# Fitting a minibinder to Moritella prephenate dehydrogenase

The site on this prephenate dehydrogenase from Moritella posed a problem of mixed chemistry. Its mostly helical surface set leucines and phenylalanines beside glutamines, a histidine and an aspartate, so a binder had to cover nonpolar patches without leaving buried polar groups unpaired. The structures and outcomes here were all model predictions, and experiments might show different effects on binding.

Target sequence, possibly a single domain of the enzyme: MTNQQLHEQLTAQLKGFYHPAIEADEFLTLLSKRKMGKFSAIFAADSGFKANSNRFLPYMEELVDDQQALPKTDEDGFDVAIATFLGKLQQMHTVLGQFSEQLKEKKQSKPSNIGE

Starting minibinder, 73 residues: MIKLALQLFFLMLELYIEFGSKAILKKIIKFLFSIPGELGKKMYRIAKKVASEMGAGDEFEELYKEEKRKREQ

Here is the predicted structure of the unmutated complex.
Amino acid sequence: MTNQQLHEQLTAQLKGFYHPAIEADEFLTLLSKRKMGKFSAIFAADSGFKANSNRFLPYMEELVDDQQALPKTDEDGFDVAIATFLGKLQQMHTVLGQFSEQLKEKKQSKPSNIGE
Amino acid sequence: MIKLALQLFFLMLELYIEFGSKAILKKIIKFLFSIPGELGKKMYRIAKKVASEMGAGDEFEELYKEEKRKREQ
Repeated sequence: MTNQQLHEQLTAQLKGFYHPAIEADEFLTLLSKRKMGKFSAIFAADSGFKANSNRFLPYMEELVDDQQALPKTDEDGFDVAIATFLGKLQQMHTVLGQFSEQLKEKKQSKPSNIGE
Repeated sequence: MIKLALQLFFLMLELYIEFGSKAILKKIIKFLFSIPGELGKKMYRIAKKVASEMGAGDEFEELYKEEKRKREQ
């Protein structure tokens, strides 16, 4: 795998997260306006993320920056950097997946005369 | 999210095949524990087969047992 091929795949992965992340952030904003819950940081301080936000998009911006800062595949430090980056991708996938399931459950439980 | 999980999984496998990194193998194993059901079982079999073909079958089993133990605490 070339460095270019790696970055194409990483970009595709991050692009796939954006729509779920935007939907999640829109929902979080709605809950905040209705005062329906507490909004702690999406990721814990020990997650490896430097951002500290109650929204997903700042963490997506960090992942974009992390991708751009990766060493080339043949440079020293690539092994550690890519493993750390993959760990952050895995965490984002897990939390977005959990959040997307909660959104689907809420939409399915709405009264039919509201959306139909 | 299944599509994104498969994309991430096969990306990690491709990186592991290319670089043979223990650090990447550890991430693959951690990811397996986040994928439930029959999909998770299929991904486990694929990852085990790839590790065995790389000559790292024993390393895969040791790392898998270690991660399982951490999660059962």

Each mutant was made from the running best, initially the starting design, and compared with it. Substitution positions always refer to the binder.

## Mutant 1

The substitutions were M to R at position 12, E to D at position 18 and A to V at position 23. The methionine had rested on target L86 and Q90, the glutamate had hydrogen-bonded to the backbone of target M1, and the alanine had grazed target D79 and A83. Were the binder to take on all three, the predicted result would be a large loss of binding.

The mutant could not be placed reliably on the target. A charge beside target L86 was a plausible cause, though the substitutions were not separated.

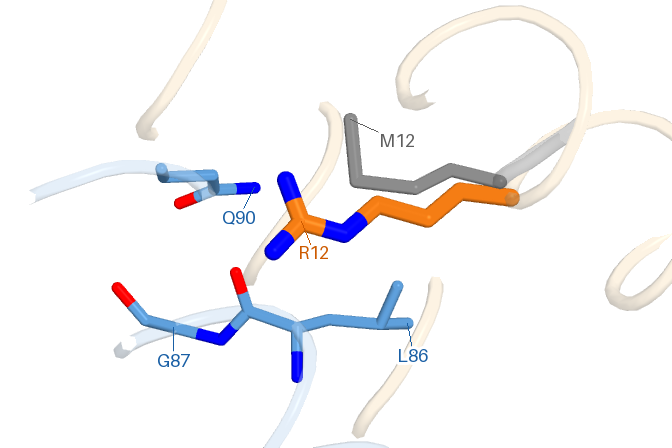
M to R at position 12, laid onto the earlier design's pose near target L86, G87 and Q90, with the old side chain gray, the new one orange and target residues blue. In every panel, a dashed line is a polar contact in that particular model; the text counts only contacts that most of the models share.

## Mutant 2

E to A at position 18 replaced the helix 1 glutamate that had hydrogen-bonded to the backbone of target M1. Here is what the substitution did: it raised predicted affinity, and the mutant became the running best.

The alanine made no lasting contact with the target. Perhaps the old bond had not repaid the cost of drawing a carboxylate out of water, or alanine steadied the helix.

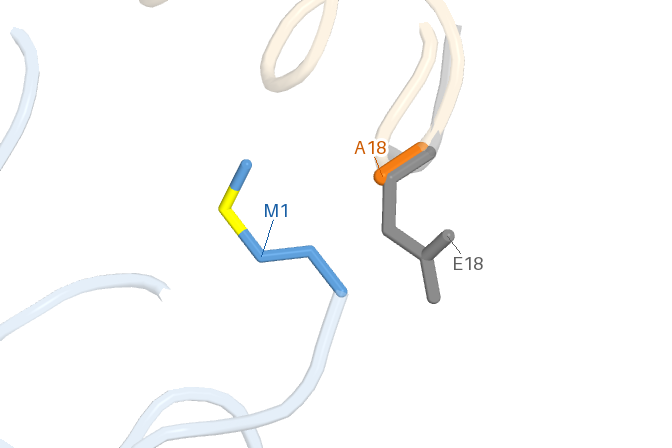
E to A at position 18, beside target M1.

## Mutant 3

L to H at position 4 changed a helix 1 leucine that had lain against target G16 and F17, with a backbone hydrogen bond to target Q13. According to the prediction, it made the binder far worse at holding the target.

The histidine kept those neighbors and hydrogen-bonded to target Q13, but binder L8 lost its bond to that residue and its packing on target Q90. Despite some new contacts elsewhere, the patch probably suited a nonpolar side chain better than a polar ring.

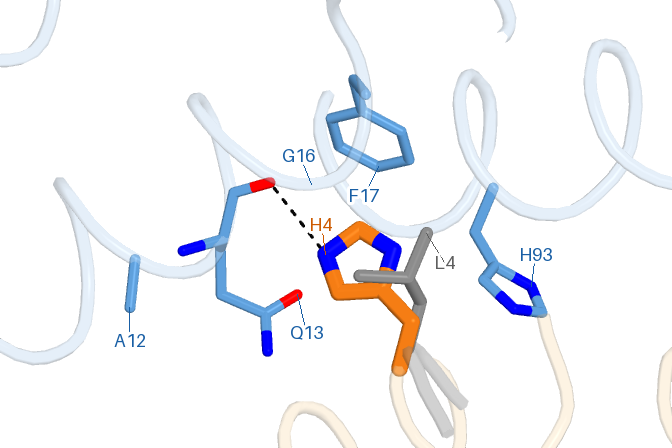
L to H at position 4, among target Q13, G16, F17 and H93.

## Mutant 4

M to R at position 1 came with K to N at position 30. The methionine had nestled against target H93, L96 and G97, with a backbone hydrogen bond to the histidine, while the lysine had only brushed target Q90. With both substitutions, the expected result was a large loss of binding.

The arginine merely skimmed target H93 and S100, and the asparagine stayed marginal. Binder I24 also left target I82. Losing the methionine's packing seemed the likeliest cause, although the pair could not establish that.

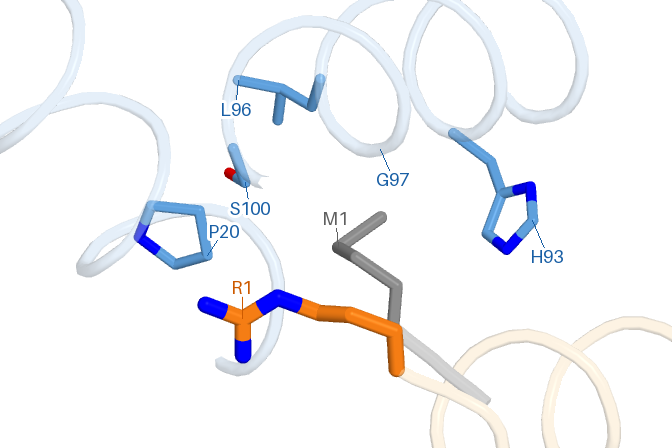
M to R at position 1, near target H93, L96, G97 and S100.

## Mutant 5

F to Q at position 19 replaced a helix 1 ring that had leaned on target T73 and F78. The substitution raised computed affinity and was carried forward.

The glutamine still met target F78 and added a hydrogen bond to target D79, against which binder S21 now packed instead of bonding. Binder L15 also reached target F78. Glutamine apparently suited this border between aromatic and acidic residues, offering methylenes to one and an amide to the other.

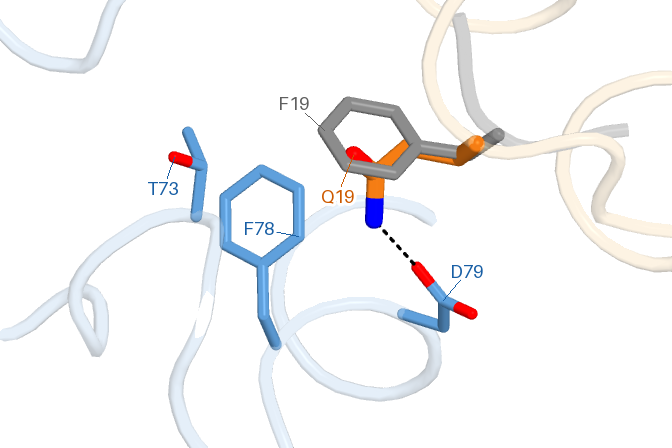
F to Q at position 19, with target T73, F78 and D79.

## Mutant 6

This mutant combined A to L at position 18, Q to V at position 19 and K to R at position 27. The alanine had grazed target M1, and the glutamine had engaged target F78 and D79. The helix 2 lysine had lain across target A83 and G87, with a backbone hydrogen bond to target Q90. According to the prediction, the set made the binder worse at holding the target.

The leucine reached target T73, and the arginine bonded to the backbone of target A83 while losing target Q90. Valine touched target F78 and D79 but had no side-chain donor for the aspartate, which may have contributed.

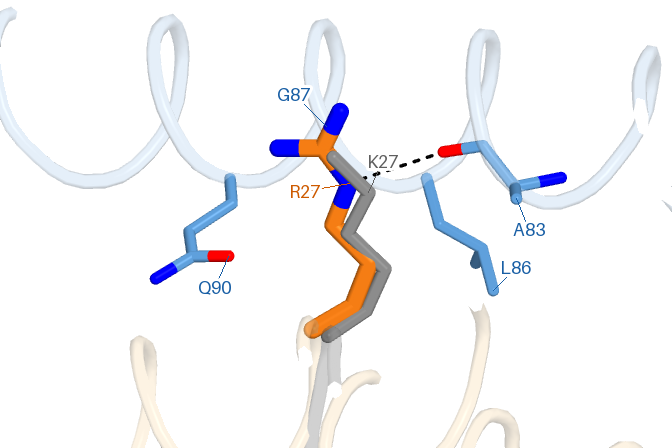
K to R at position 27, near target A83, G87 and Q90.

## Mutant 7

Helix 1 received A to S at position 5, L to I at position 15 and Q to V at position 19. The alanine had touched target H93, the leucine target M1, L6, F78, I82 and L86, and the glutamine target F78 and D79. Were the binder to adopt these, modelled binding would fall sharply.

The serine hydrogen-bonded to target H93, while binder M1 lost its backbone bond there. Isoleucine gave up target M1 and F78, and valine lacked the bond to target D79. Any of these losses could have mattered.

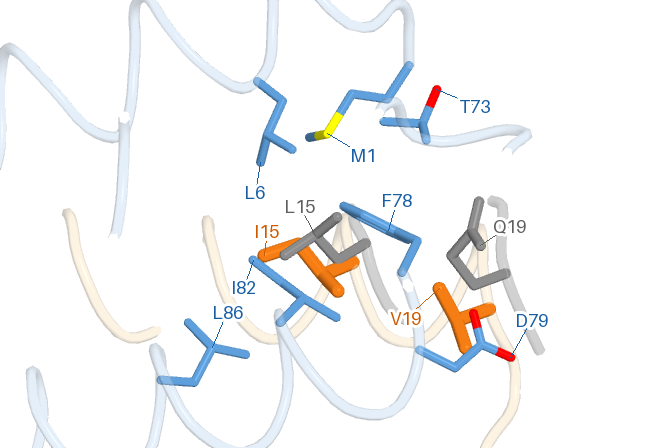
L to I at position 15 and Q to V at position 19, amid target M1, L6, F78, D79, I82 and L86.

## Mutant 8

D to E at position 58 lengthened a helix 4 residue that had no persistent target contact. The substitution left predicted affinity about unchanged and was not kept.

The glutamate likewise stayed clear of the target, so keeping the same charge there presumably altered little.

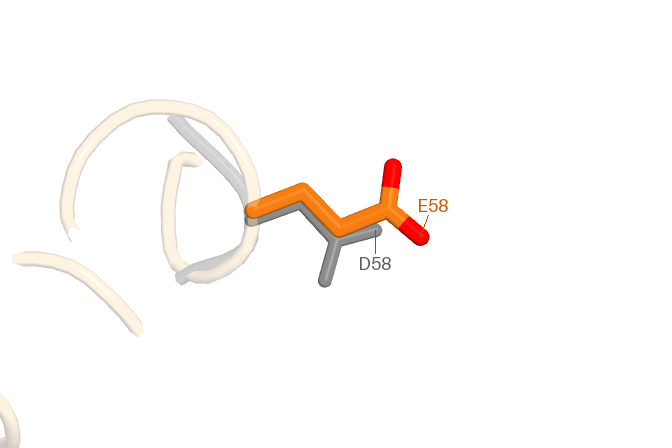
D to E at position 58, with no target residue near enough to draw.

## Mutant 9

M to N at position 1 replaced the terminal loop residue that had covered target H93, L96 and G97. According to the prediction, it made the binder far worse at holding the target.

The asparagine scarcely reached target H93, the backbone hydrogen bond disappeared, and binder A5 lost its packing on that histidine. As the arginine mutant had hinted, the position seemed to need a long nonpolar side chain.

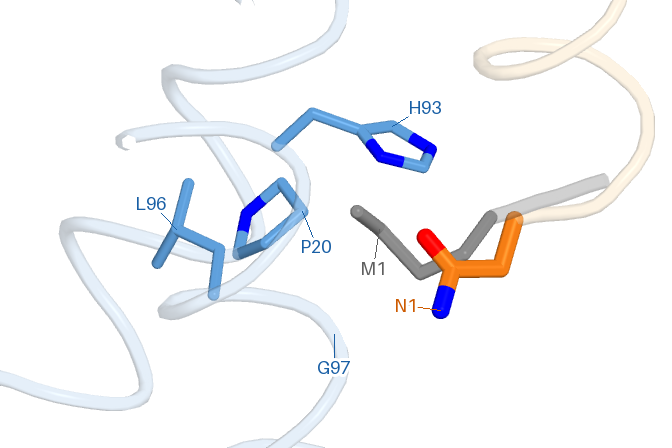
M to N at position 1, near target H93, L96 and G97.

## Mutant 10

Q to F at position 19 was paired with K to E at position 27. The glutamine had contacted target F78 and D79, and the lysine target A83, G87 and Q90. Were the binder to take on both, the expected result would be little change in binding, so the running best stood.

Phenylalanine regained target T73 but forfeited the bond to target D79, while glutamate added a hydrogen bond to target Q90. A loss and a gain may have cancelled.

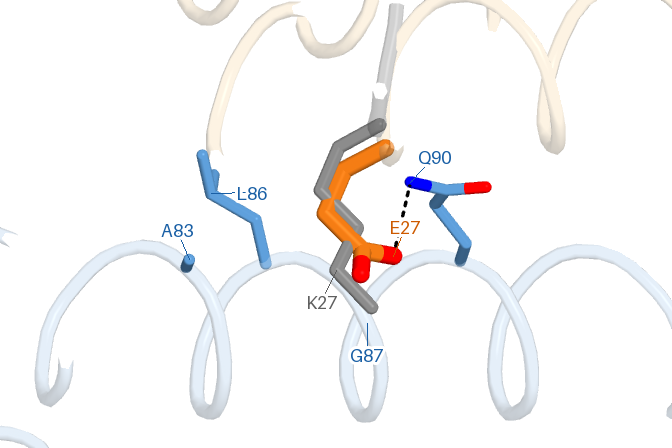
K to E at position 27, with target A83, G87 and Q90.

## Mutant 11

Q to N at position 19 shortened the side chain that had rested on target F78 and hydrogen-bonded to target D79. Here is what that did: it greatly lowered predicted affinity.

Asparagine made only glancing contact with either residue, and binder S21 came away from target D79. Since the amide was retained, reach was probably what this position required of it.

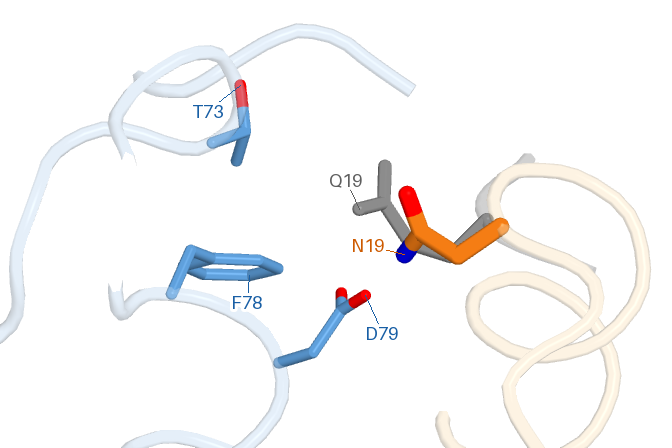
Q to N at position 19, beside target T73, F78 and D79.

## Mutant 12

L to Q at position 8 accompanied A to M at position 18. The leucine had sat against target Q13, L89 and Q90, with a backbone hydrogen bond to the first, and the alanine had brushed target M1. According to the prediction, the pair made the binder far worse at holding the target.

No trustworthy bound arrangement emerged. Burying an amide against target L89 was a reasonable suspect, but the methionine could not be cleared.

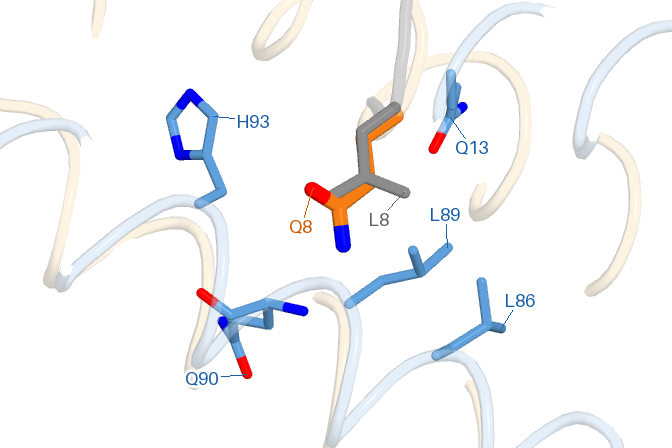
L to Q at position 8, among target Q13, L89, Q90 and H93.

## Mutant 13

The substitutions were L to I at position 11 and K to Q at position 27. The leucine had touched target M1 and Q9, and the lysine target A83, G87 and Q90. The computed result was an improvement in binding, and both entered the running best.

Isoleucine settled on target Q9 and Q13. Glutamine lay against target A83 and L86, keeping the backbone hydrogen bond to target Q90 and adding one through its side chain. Binder F31 gained a backbone bond to that same residue, although binder L8 and E14 lost their bonds to target Q13 and Q9, respectively. Better pairing of target Q90 may have helped, but neither substitution was tested alone.

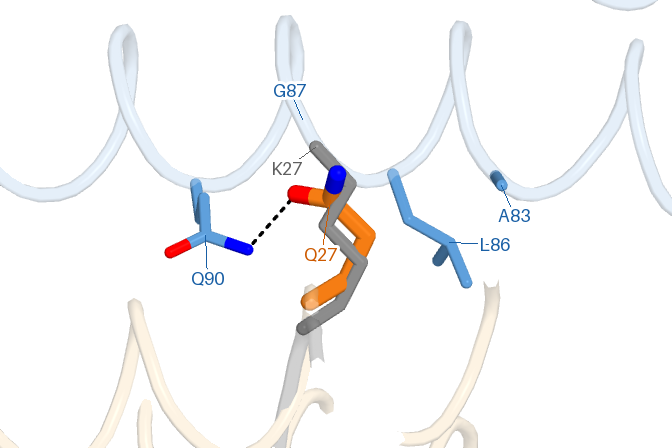
K to Q at position 27, with target A83, L86 and Q90.

## Mutant 14

L to G at position 8 came with I to Y at position 24. The leucine had contacted target L89 and Q90, and the helix 2 isoleucine target I82. Together the substitutions lowered modelled affinity steeply.

The binder's placement was too uncertain to assign contacts. Glycine could have left a cavity and loosened helix 1, or tyrosine could have crowded the interface.

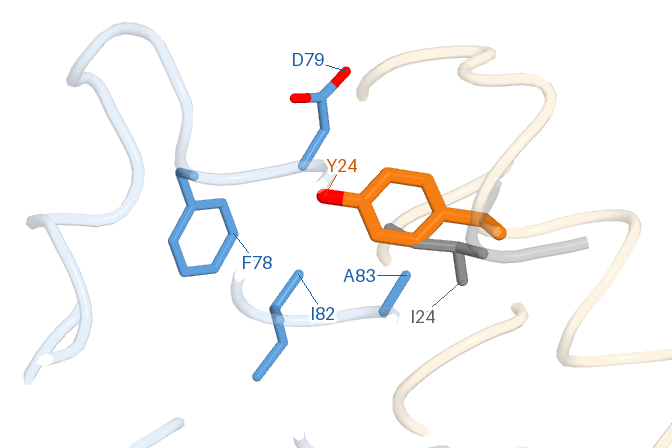
I to Y at position 24, near target F78, D79, I82 and A83.

## Mutant 15

F to L at position 31 replaced a helix 2 residue that had covered target Q90 and H93, with a backbone hydrogen bond to the glutamine. According to the prediction, it made the binder far worse at holding the target.

Leucine kept only the packing on target Q90. Other helix 2 residues gained contacts, but binder L8 lost target Q90 and binder Q19 lost its bond to target D79. The broad ring may have helped seat both helices.

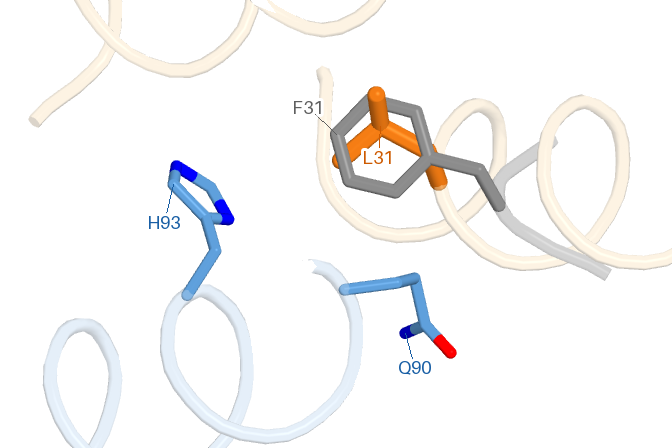
F to L at position 31, beside target Q90 and H93.

## Mutant 16

This mutant carried L to I at position 6, E to Q at position 14 and A to L at position 23. The old leucine had made no regular target contact, the glutamate had rested on target M1, and the alanine had skimmed target D79 and A83. Were the binder to take on all three, the predicted result would be improved binding, and this became the running best.

The isoleucine stayed off the interface, the glutamine still touched target M1, and the new leucine reached target V80. That added nonpolar contact was a plausible explanation, though its share could not be isolated.

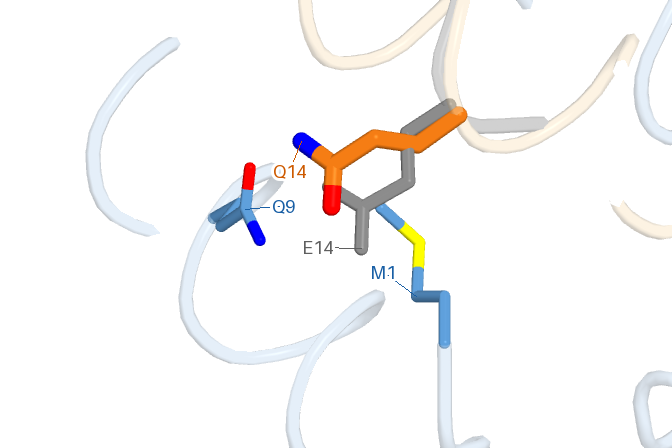
E to Q at position 14, near target M1 and Q9.

## Mutant 17

F to G at position 31 removed the ring from a residue that had packed against target Q90 and made a backbone hydrogen bond to it. Here is what the substitution did: it lowered computed affinity.

Glycine hardly met target Q90, and binder Q27 lost its side-chain bond there, again suggesting that the ring supported neighboring contacts. The contacts did not explain why glycine cost less than leucine had in the earlier running best.

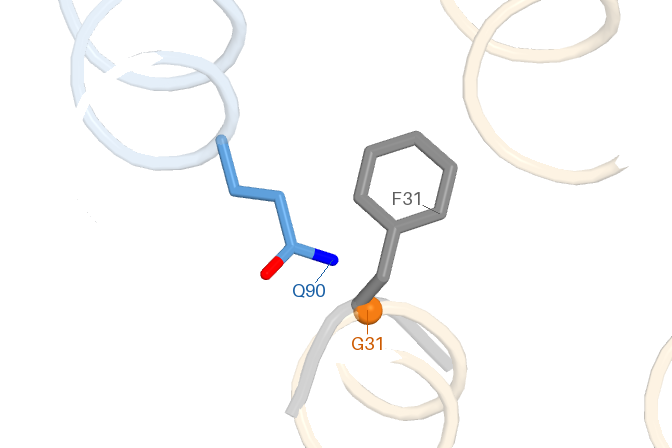
F to G at position 31, beside target Q90.

## Mutant 18

The substitutions were S to A at position 34, V to T at position 50 and K to R at position 70. The serine had grazed target T94, while the others, in helices 3 and 4, had no consistent target contact. According to the prediction, the set made the binder about as good as before at holding the target, and it was not kept.

The contacts were essentially unchanged, probably because all three positions lay at or beyond the rim of the interface.

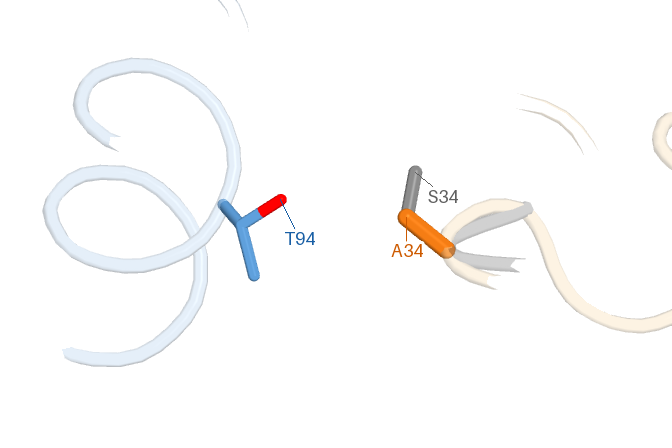
S to A at position 34, near target T94.

## Mutant 19

S to A at position 34 was made alone, at the helix 2 residue that had brushed target T94. The expected result was no appreciable change in binding, and the running best stood.

Alanine touched target T94 just as lightly, suggesting that the serine hydroxyl had contributed little.

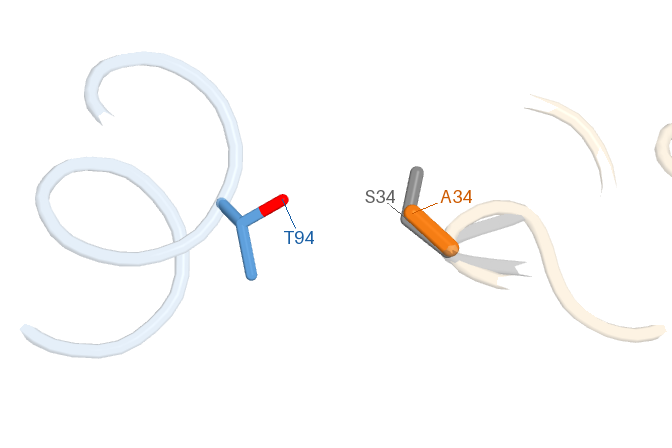
S to A at position 34, with target T94 alongside.

## The overall best and what the target wanted

The overall best was mutant 16, predicted to bind far better than the start. It carried L to I at positions 6 and 11, E to Q at position 14, E to A at position 18, F to Q at position 19, A to L at position 23 and K to Q at position 27.

Final sequence: MIKLAIQLFFIMLQLYIAQGSKLILKQIIKFLFSIPGELGKKMYRIAKKVASEMGAGDEFEELYKEEKRKREQ

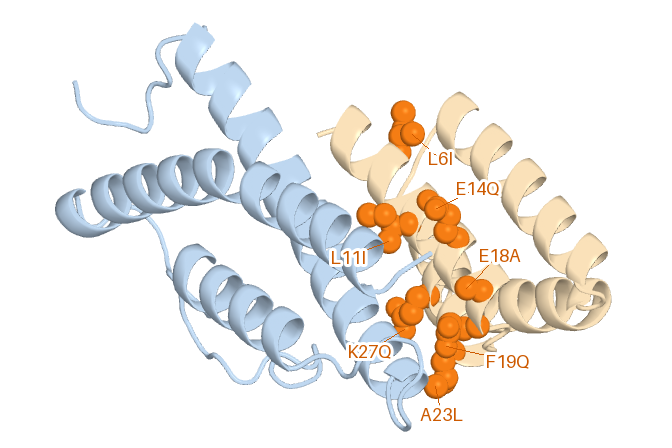
The whole final complex, with the target pale blue, the binder pale orange and side chains that differ from the start as orange spheres.

The predictions favored a nonpolar face running from the binder's N terminus along helix 1, supported by helix 2. Single substitutions argued for binder M1 against target H93 and G97, binder L4 against target G16 and F17, and aromatic binder F31 against target Q90. Binder L8, M12, L15 and I24 covered the target's hydrophobic stretch of F78, I82, L86 and L89, though the case for keeping them rested on combined substitutions.

Beside that face, the predictions favored glutamine at position 19, long enough to bond to target D79, and alanine over glutamate at position 18. Glutamine at position 27, paired with target Q90, and leucine at position 23, on target V80, each belonged to a favored combination. Conservative substitutions at the rim or away from the site made little difference. The changes to avoid, as predicted, were putting polar or charged side chains on the nonpolar face, shortening the amide at position 19 and removing the ring at position 31.